# Mutating a minibinder against a Devosiaceae NUDIX protein

The target is a NUDIX domain-containing protein from Devosiaceae.

Target sequence: MRIAETFVAKQGEFNGASMAIFRGDEVLLIRRAREPFLDYWTLPGGRREPGETAAQTAIREVAEETGVSVFSASQVDIIDIGQEARPFWLAVFVSDDFEGEIIGSDEISGHCWVRFDATAPLLVTPELPDVLVKARAALAPGAAGH

Starting binder: MSELIEFLVENAEARAHHQYYFSKGGSEREAIIKAVELAGQLDPEFAGYREEIEAMDDEEFREFLRAIQDAAEELIRRQ

In silico complex, binder last:
Amino acid sequence: MRIAETFVAKQGEFNGASMAIFRGDEVLLIRRAREPFLDYWTLPGGRREPGETAAQTAIREVAEETGVSVFSASQVDIIDIGQEARPFWLAVFVSDDFEGEIIGSDEISGHCWVRFDATAPLLVTPELPDVLVKARAALAPGAAGH
Amino acid sequence: MSELIEFLVENAEARAHHQYYFSKGGSEREAIIKAVELAGQLDPEFAGYREEIEAMDDEEFREFLRAIQDAAEELIRRQ
């Protein structure tokens, strides 16, 4: 019996993780305050620390960047967002199980809730539109909110 | 230049053009240039900006991108 292991094989290493946090059909975005993609809107997230799983990285980075505590999450993708010669594997998670008010940090220059399928006209990171559609689809039917 | 930025933010075809090339692995500059080329095709007022954007150094280009983003955010905030 073959298992579809292409996804797993690509996830053997990860460099960072991010989290699509949903409130109904709205997702939390942050504006980047550092290169790469300075000033672009994207998901909260960041680089792995030694000993972390991808889920731990995503949850920690969300807390550090926004003050939000995420209680559960599911992985929806792992993608290469690196430059041609320097891959960067980003594990992407989804959650609607969180608590806390959004509080900015030095690592971001803004935050907003936007509809997952309507980020235009914002300049967003190149992977974001596809990732948001996948993350919304992966969330359980009947997610809270409108 | 400010009229070009307004066009890039407000014109749905230009925004879609930028995102398409960016999502396909184009650099930030390459993707923006594609949208600027389209602007020039749609309105002669914008012809010639492609070369101007190509000639920008990194600091100038970063400022241009920030101006576009600021305009986009303002548009969202007013809706």

All structures and outcomes here are computed predictions that only experiments could confirm.

## Round 1: L65A

Problem: The parent, meaning the best design so far, is initially the starting binder. How does L65A, in helix 5, compare?

Solution: It scores far below the parent and is dropped. L65 rests against target Y40, whereas the alanine variant cannot be placed reliably. A methyl group probably covers too little of that ring.

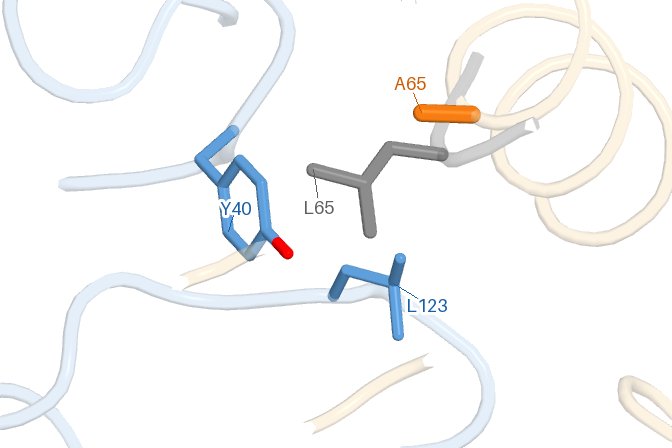
L65A beside target Y40 and L123, with the old side chain gray, the new one orange and target residues blue. Throughout, dashed lines are the polar contacts of just the one model drawn; the text goes by what most predictions agree on, which may be fewer bonds.

## Round 2: Q69V

Problem: What happens when Q69V puts a hydrophobic residue in helix 5?

Solution: The variant scores far below the parent. Q69 hydrogen-bonds to the backbone of target D39 and L123 and touches W41. Valine still meets the first two, but its side chain cannot form hydrogen bonds, which likely explains the drop.

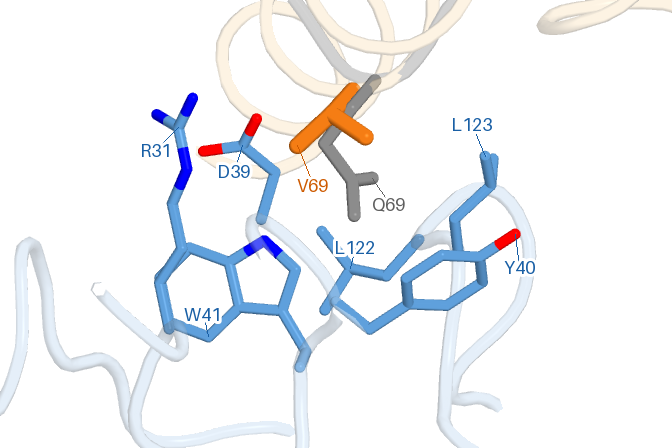
Q69V with target D39, W41 and L123.

## Round 3: R15K and F22K

Problem: How does helix 2 take two lysines, R15K and F22K?

Solution: The pair scores far below the parent, with no dependable binding geometry. R15 contacts target A120 and P121, while F22 nestles among target F37, Y40, T125 and P126. Lysine plausibly suits that ring-rich patch poorly, though this round cannot separate the mutations.

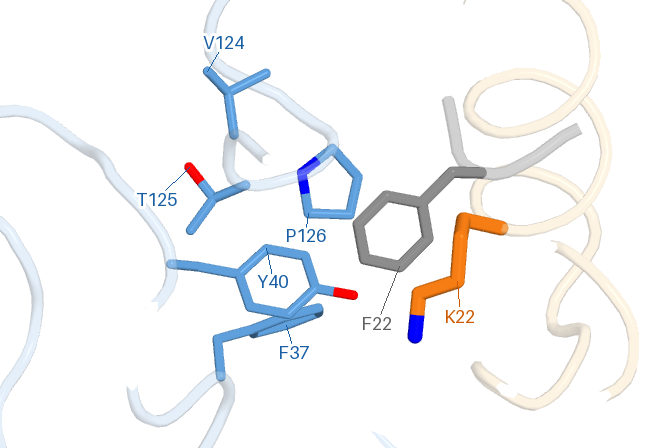
F22K among target F37, Y40, T125 and P126.

## Round 4: Q69E and E73G

Problem: What follows from combining Q69E and E73G in helix 5?

Solution: This design scores far below the parent, and its placement is uncertain. Glutamate lacks the hydrogen-bond donor that Q69 offers the target backbone. Glycine removes E73's contacts with target R31 and W41 and tends to loosen helices. Either could be responsible.

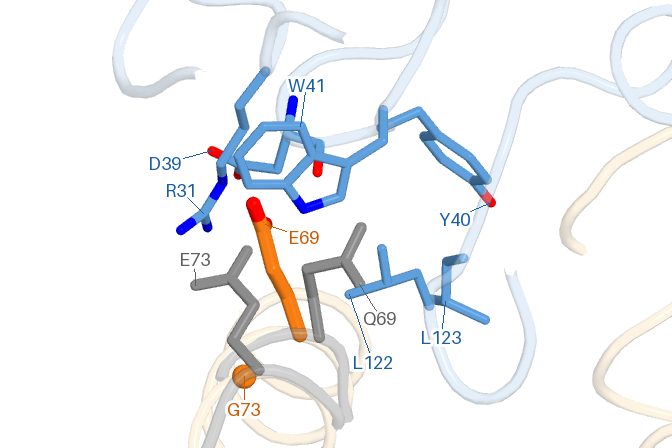
Q69E and E73G laid onto the parent's pose, near target R31, D39, W41 and L123.

## Round 5: R62V

Problem: R62V shortens a helix 5 side chain and removes its charge. Where does it score?

Solution: Far below the parent. R62 forms a salt bridge with target E35 and a hydrogen bond to the target's L38 backbone; valine only grazes target L38 and D39. Losing arginine's polar reach apparently outweighs new contacts from binder H18.

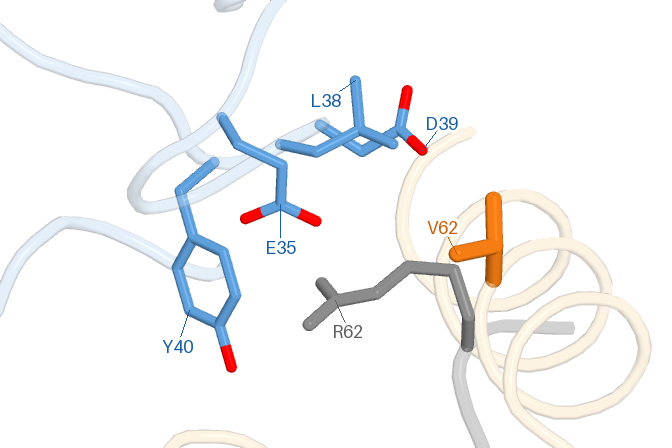
R62V near target E35, L38 and D39.

## Round 6: A72V

Problem: What does the small enlargement A72V do in helix 5?

Solution: It scores far below the parent, and no convincing complex emerges. A72 sits against target P121 and L122. There may be no room for valine's branches, and valine also favors helices less.

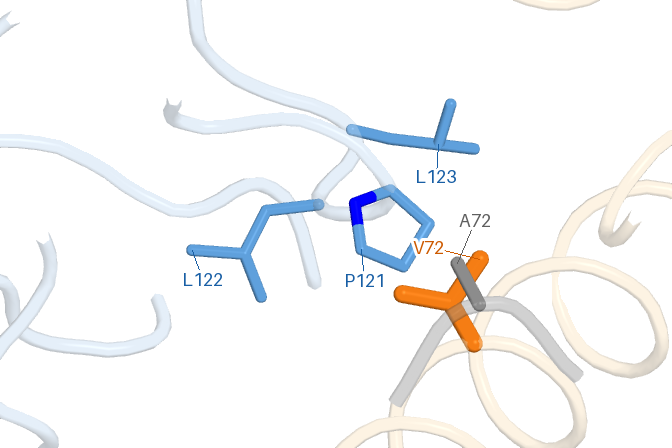
A72V facing target P121, L122 and L123.

## Round 7: L65W and L75D

Problem: L65W and L75D replace two helix 5 leucines. What results?

Solution: The variant scores far below the parent, with its docking unresolved. Tryptophan may crowd target Y40, where L65 fits, while aspartate puts charge where L75 brushes the target's nonpolar P121. Their separate effects are unknown.

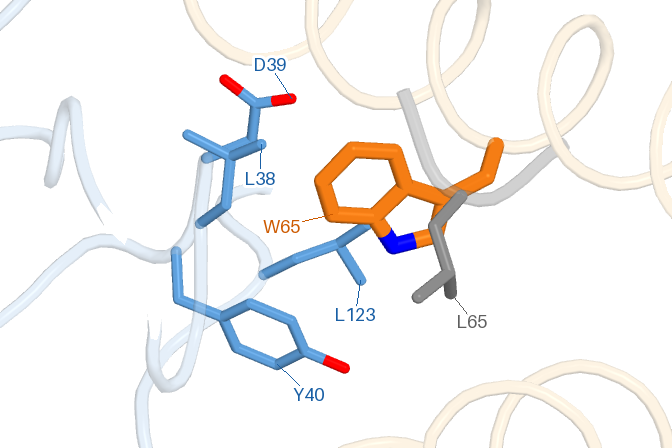
L65W beside target Y40 and L123.

## Round 8: R66W

Problem: How does an aromatic mutation in helix 5, R66W, fare?

Solution: It scores far below the parent. R66 pairs with target D39 despite lying near the target's positive R31. Tryptophan touches both but forms no salt bridge, suggesting that the bridge is worth more than relief from repulsion.

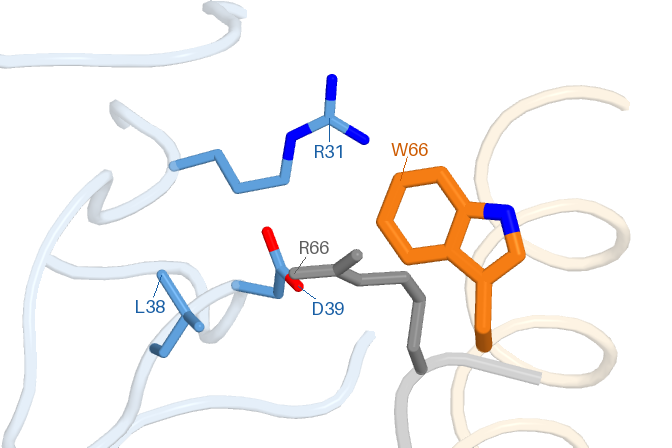
R66W with target R31 and D39.

## Round 9: Q19K and E28K

Problem: What comes of Q19K in helix 2 together with E28K in helix 3?

Solution: Together they score far below the parent. K19 largely loses Q19's contact with target P129. K28 turns repulsion from target E35 into a salt bridge, but binder R62 loses its bonds to target E35 and L38. The new bridge may merely displace an old one.

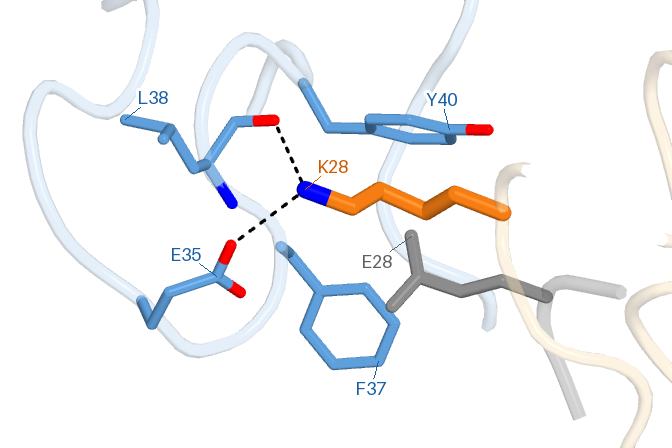
E28K near target E35, L38 and Y40.

## Round 10: F22W and R62M

Problem: How do F22W in helix 2 and R62M in helix 5 compare with the parent?

Solution: They score far below it. W22 keeps most of F22's neighbors, trading contact with target T125 for a hydrogen bond to the target's V124 backbone. M62 makes no lasting contact. Arginine's loss may contribute, as round 5 suggests, but tryptophan is untested alone.

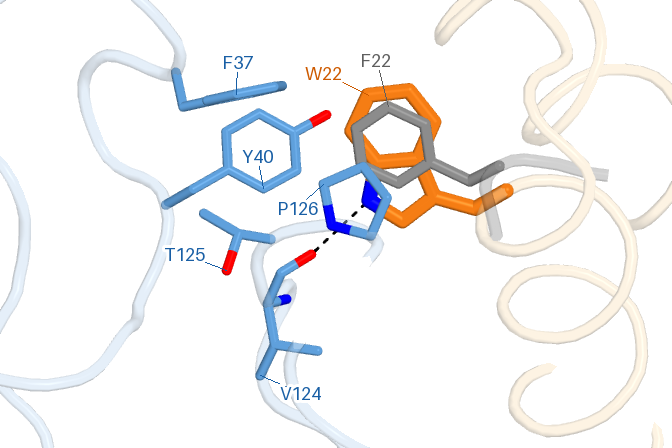
F22W among target F37, Y40, V124 and P126.

## Round 11: E73R

Problem: E73R reverses a charge in helix 5. What is the effect?

Solution: It scores below the parent. Arginine still lies against target W41 but loses glutamate's hydrogen bond to it and the salt bridge with target R31. The retained packing may soften the loss.

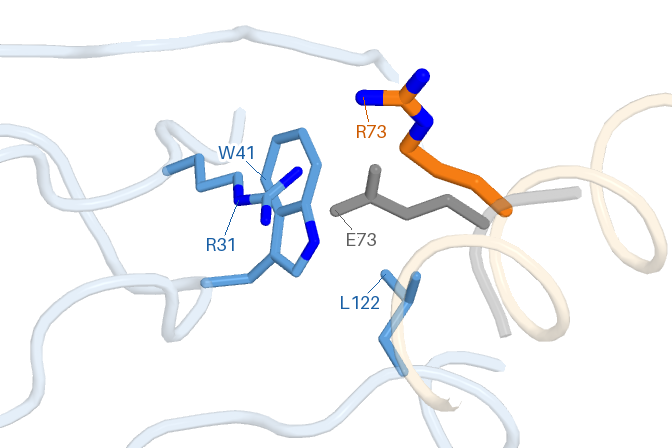
E73R beside target R31 and W41.

## Round 12: E28K and V36A

Problem: What if E28K is paired with V36A, also in helix 3?

Solution: The combination scores far below the parent. As in round 9, K28 bridges to target E35 but gives up packing against target F37, and binder R62 loses its polar contacts. This repetition casts suspicion on E28K, although V36A, without stable target contacts, could disturb the fold.

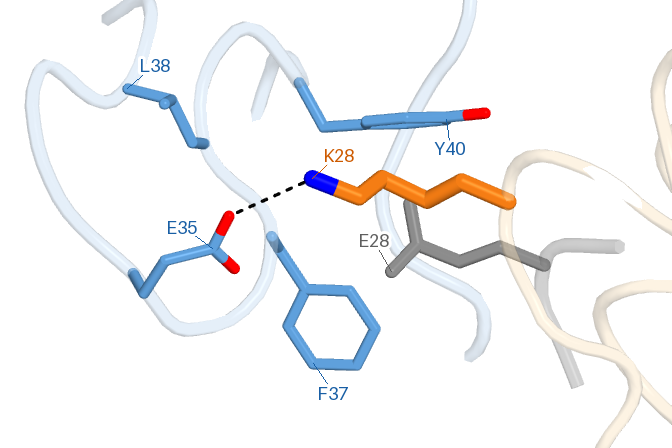
E28K with target E35, F37 and Y40.

## Round 13: R15K

Problem: Where does the conservative helix 2 mutation R15K score alone?

Solution: Below the parent. Lysine gains hydrogen bonds to the backbone of target A120 and P121 but loses arginine's packing against the former, and binder R62 loses its bond to target L38. These mixed changes do not clearly explain the result. The steeper fall in round 3 does suggest an added cost from F22K.

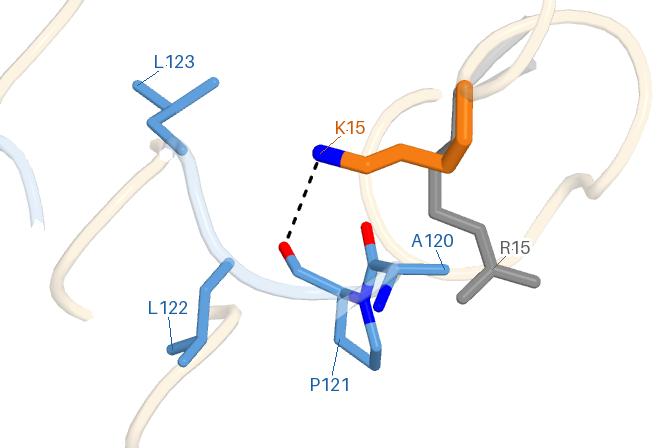
R15K next to target A120 and P121.

## Round 14: I68P and D70F

Problem: How does helix 5 respond to I68P and D70F?

Solution: The design scores far below the parent and lacks a trustworthy modelled complex. I68 contacts target L123, and D70 pairs with target R31. Proline probably distorts the helix, and phenylalanine cannot keep the salt bridge, so both may contribute.

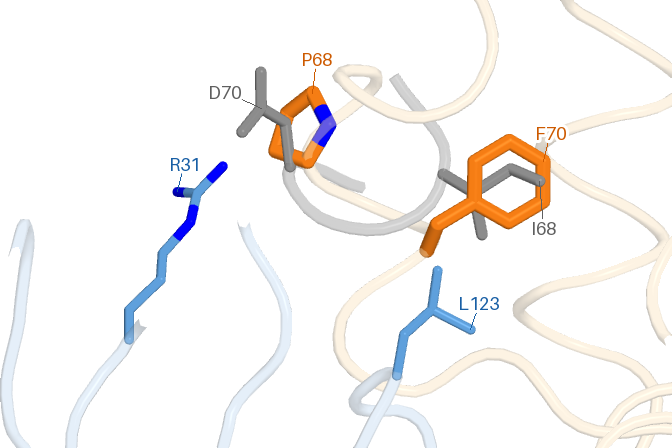
I68P and D70F laid onto the parent's pose, with target R31 and L123.

## Round 15: R15H

Problem: What happens when R15H places histidine in helix 2?

Solution: It scores above the parent and is carried forward. H15 keeps the packing against target A120 and P121 and adds a hydrogen bond to the target's L122 backbone. Binder H18 also engages target Y40 and L123, although binder E28 and E73 lose hydrogen bonds. The compact ring seems to fit this loop better than arginine or lysine.

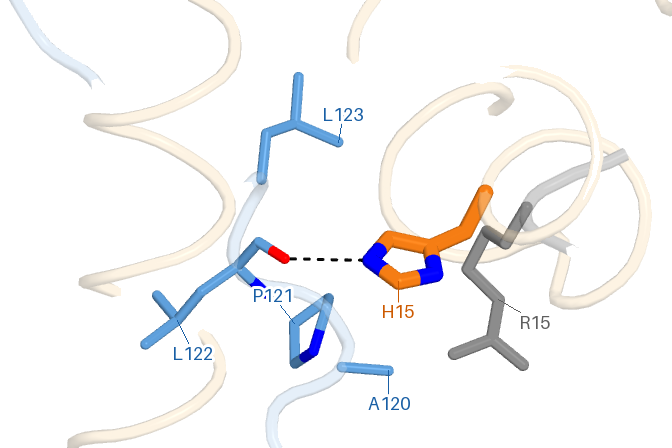
R15H beside target A120, P121 and L122.

## Round 16: H18V

Problem: With R15H in the parent, what does H18V do one helical turn away?

Solution: It scores far below the parent, so H18 stays. Valine touches target L123 but loses histidine's hydrogen bond and packing with target Y40. That link likely matters here, though rounds 9 and 12 show that it is not sufficient.

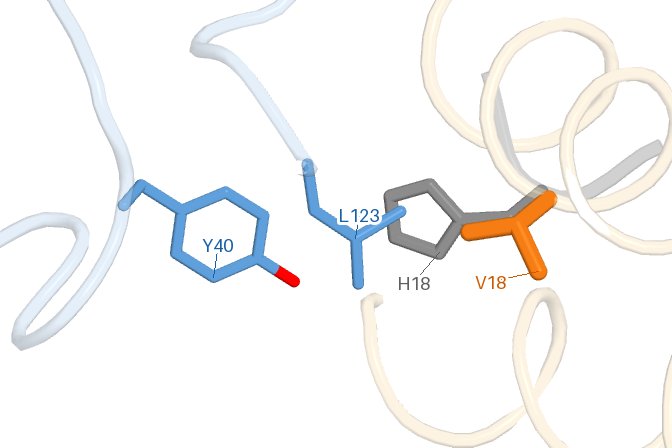
H18V with target Y40 and L123.

## Round 17: I53V and I76V

Problem: I53V in helix 4 and I76V in helix 5 each remove one carbon. How do they fare?

Solution: The pair scores above the parent, and both are kept. Position 53 has no persistent target contact before or after, and V76 meets target P121 and L122 just as I76 does. The contacts do not explain the gain, and neither mutation can be credited alone.

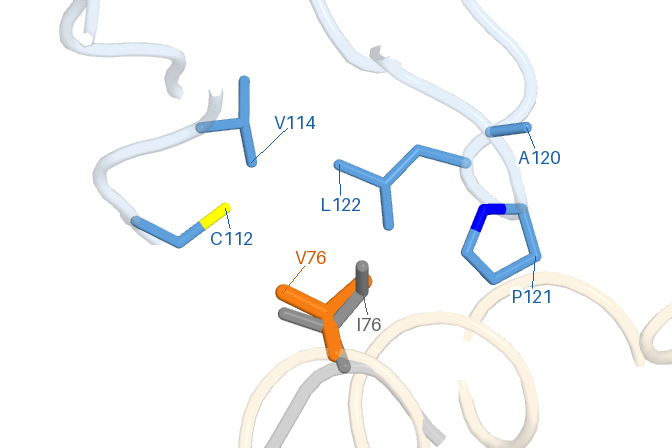
I76V near target V114, P121 and L122.

## Round 18: R62E and V76T

Problem: What do R62E and V76T, both in helix 5, do to this new parent?

Solution: The variant scores far below it, with no reliable placement on the target. In this parent R62 leans on target L38, and glutamate there could be repelled by target E35 and D39. Threonine brings a hydroxyl toward the target's nonpolar P121 and L122. Either mismatch could matter.

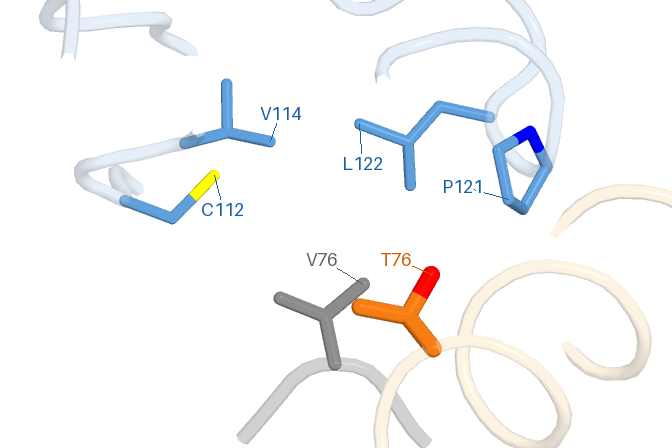
V76T facing target P121 and L122.

## Round 19: S23G and E28P

Problem: Where does S23G in helix 2, combined with E28P in helix 3, score?

Solution: Far below the parent. Position 23 only skims target P126 either way. P28 still touches target Y40 but loses E28's packing and backbone hydrogen bond with target F37, and binder H15 loses its bond to target L122. Both mutations could also unsettle their helices.

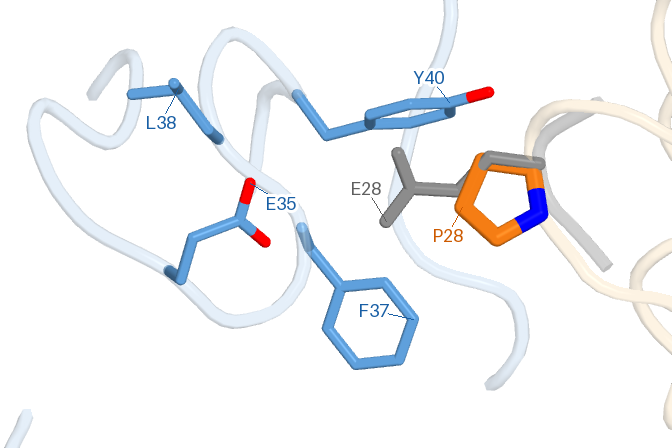
E28P beside target F37 and Y40.

## The best design

The overall best carries R15H, I53V and I76V. It scores far above the starting binder, and its interface is predicted with confidence.

Final sequence: MSELIEFLVENAEAHAHHQYYFSKGGSEREAIIKAVELAGQLDPEFAGYREEVEAMDDEEFREFLRAIQDAAEELVRRQ

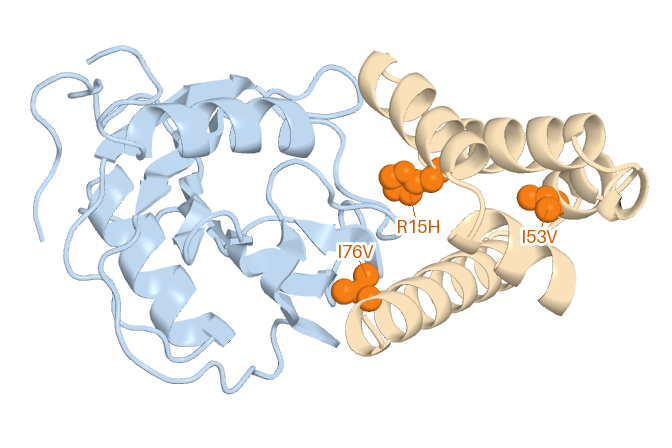
The final complex, with the target pale blue, the binder pale orange and side chains that differ from the start as orange spheres.

## What this target wants from a binder

The predictions favor a binder whose helices 2 and 5 cover two target stretches, R31 to W41 and A120 to P126.

On helix 2, they favor rings: H15 to bond to the target's L122 backbone, H18 to engage target Y40, and F22 among target F37, Y40 and P126. On helix 5, they favor closely sized nonpolar residues: L65 against target Y40, I68 against target L123, and small A72 and V76 against target P121 and L122.

Polar side chains complete the modelled interface. Binder Q69 offers an amide to the target backbone, R66 pairs with target D39, and the binder's acidic D70 and E73 pair with target R31. Binder R62 and E28 are best retained, even though E28 lies near a like charge.

The predictions argue against changing size at binder positions 65 and 72, swapping well-placed polar groups for hydrophobic ones, and reversing interface charges. Proline and glycine in helices also look unfavorable, though each appears only alongside another mutation.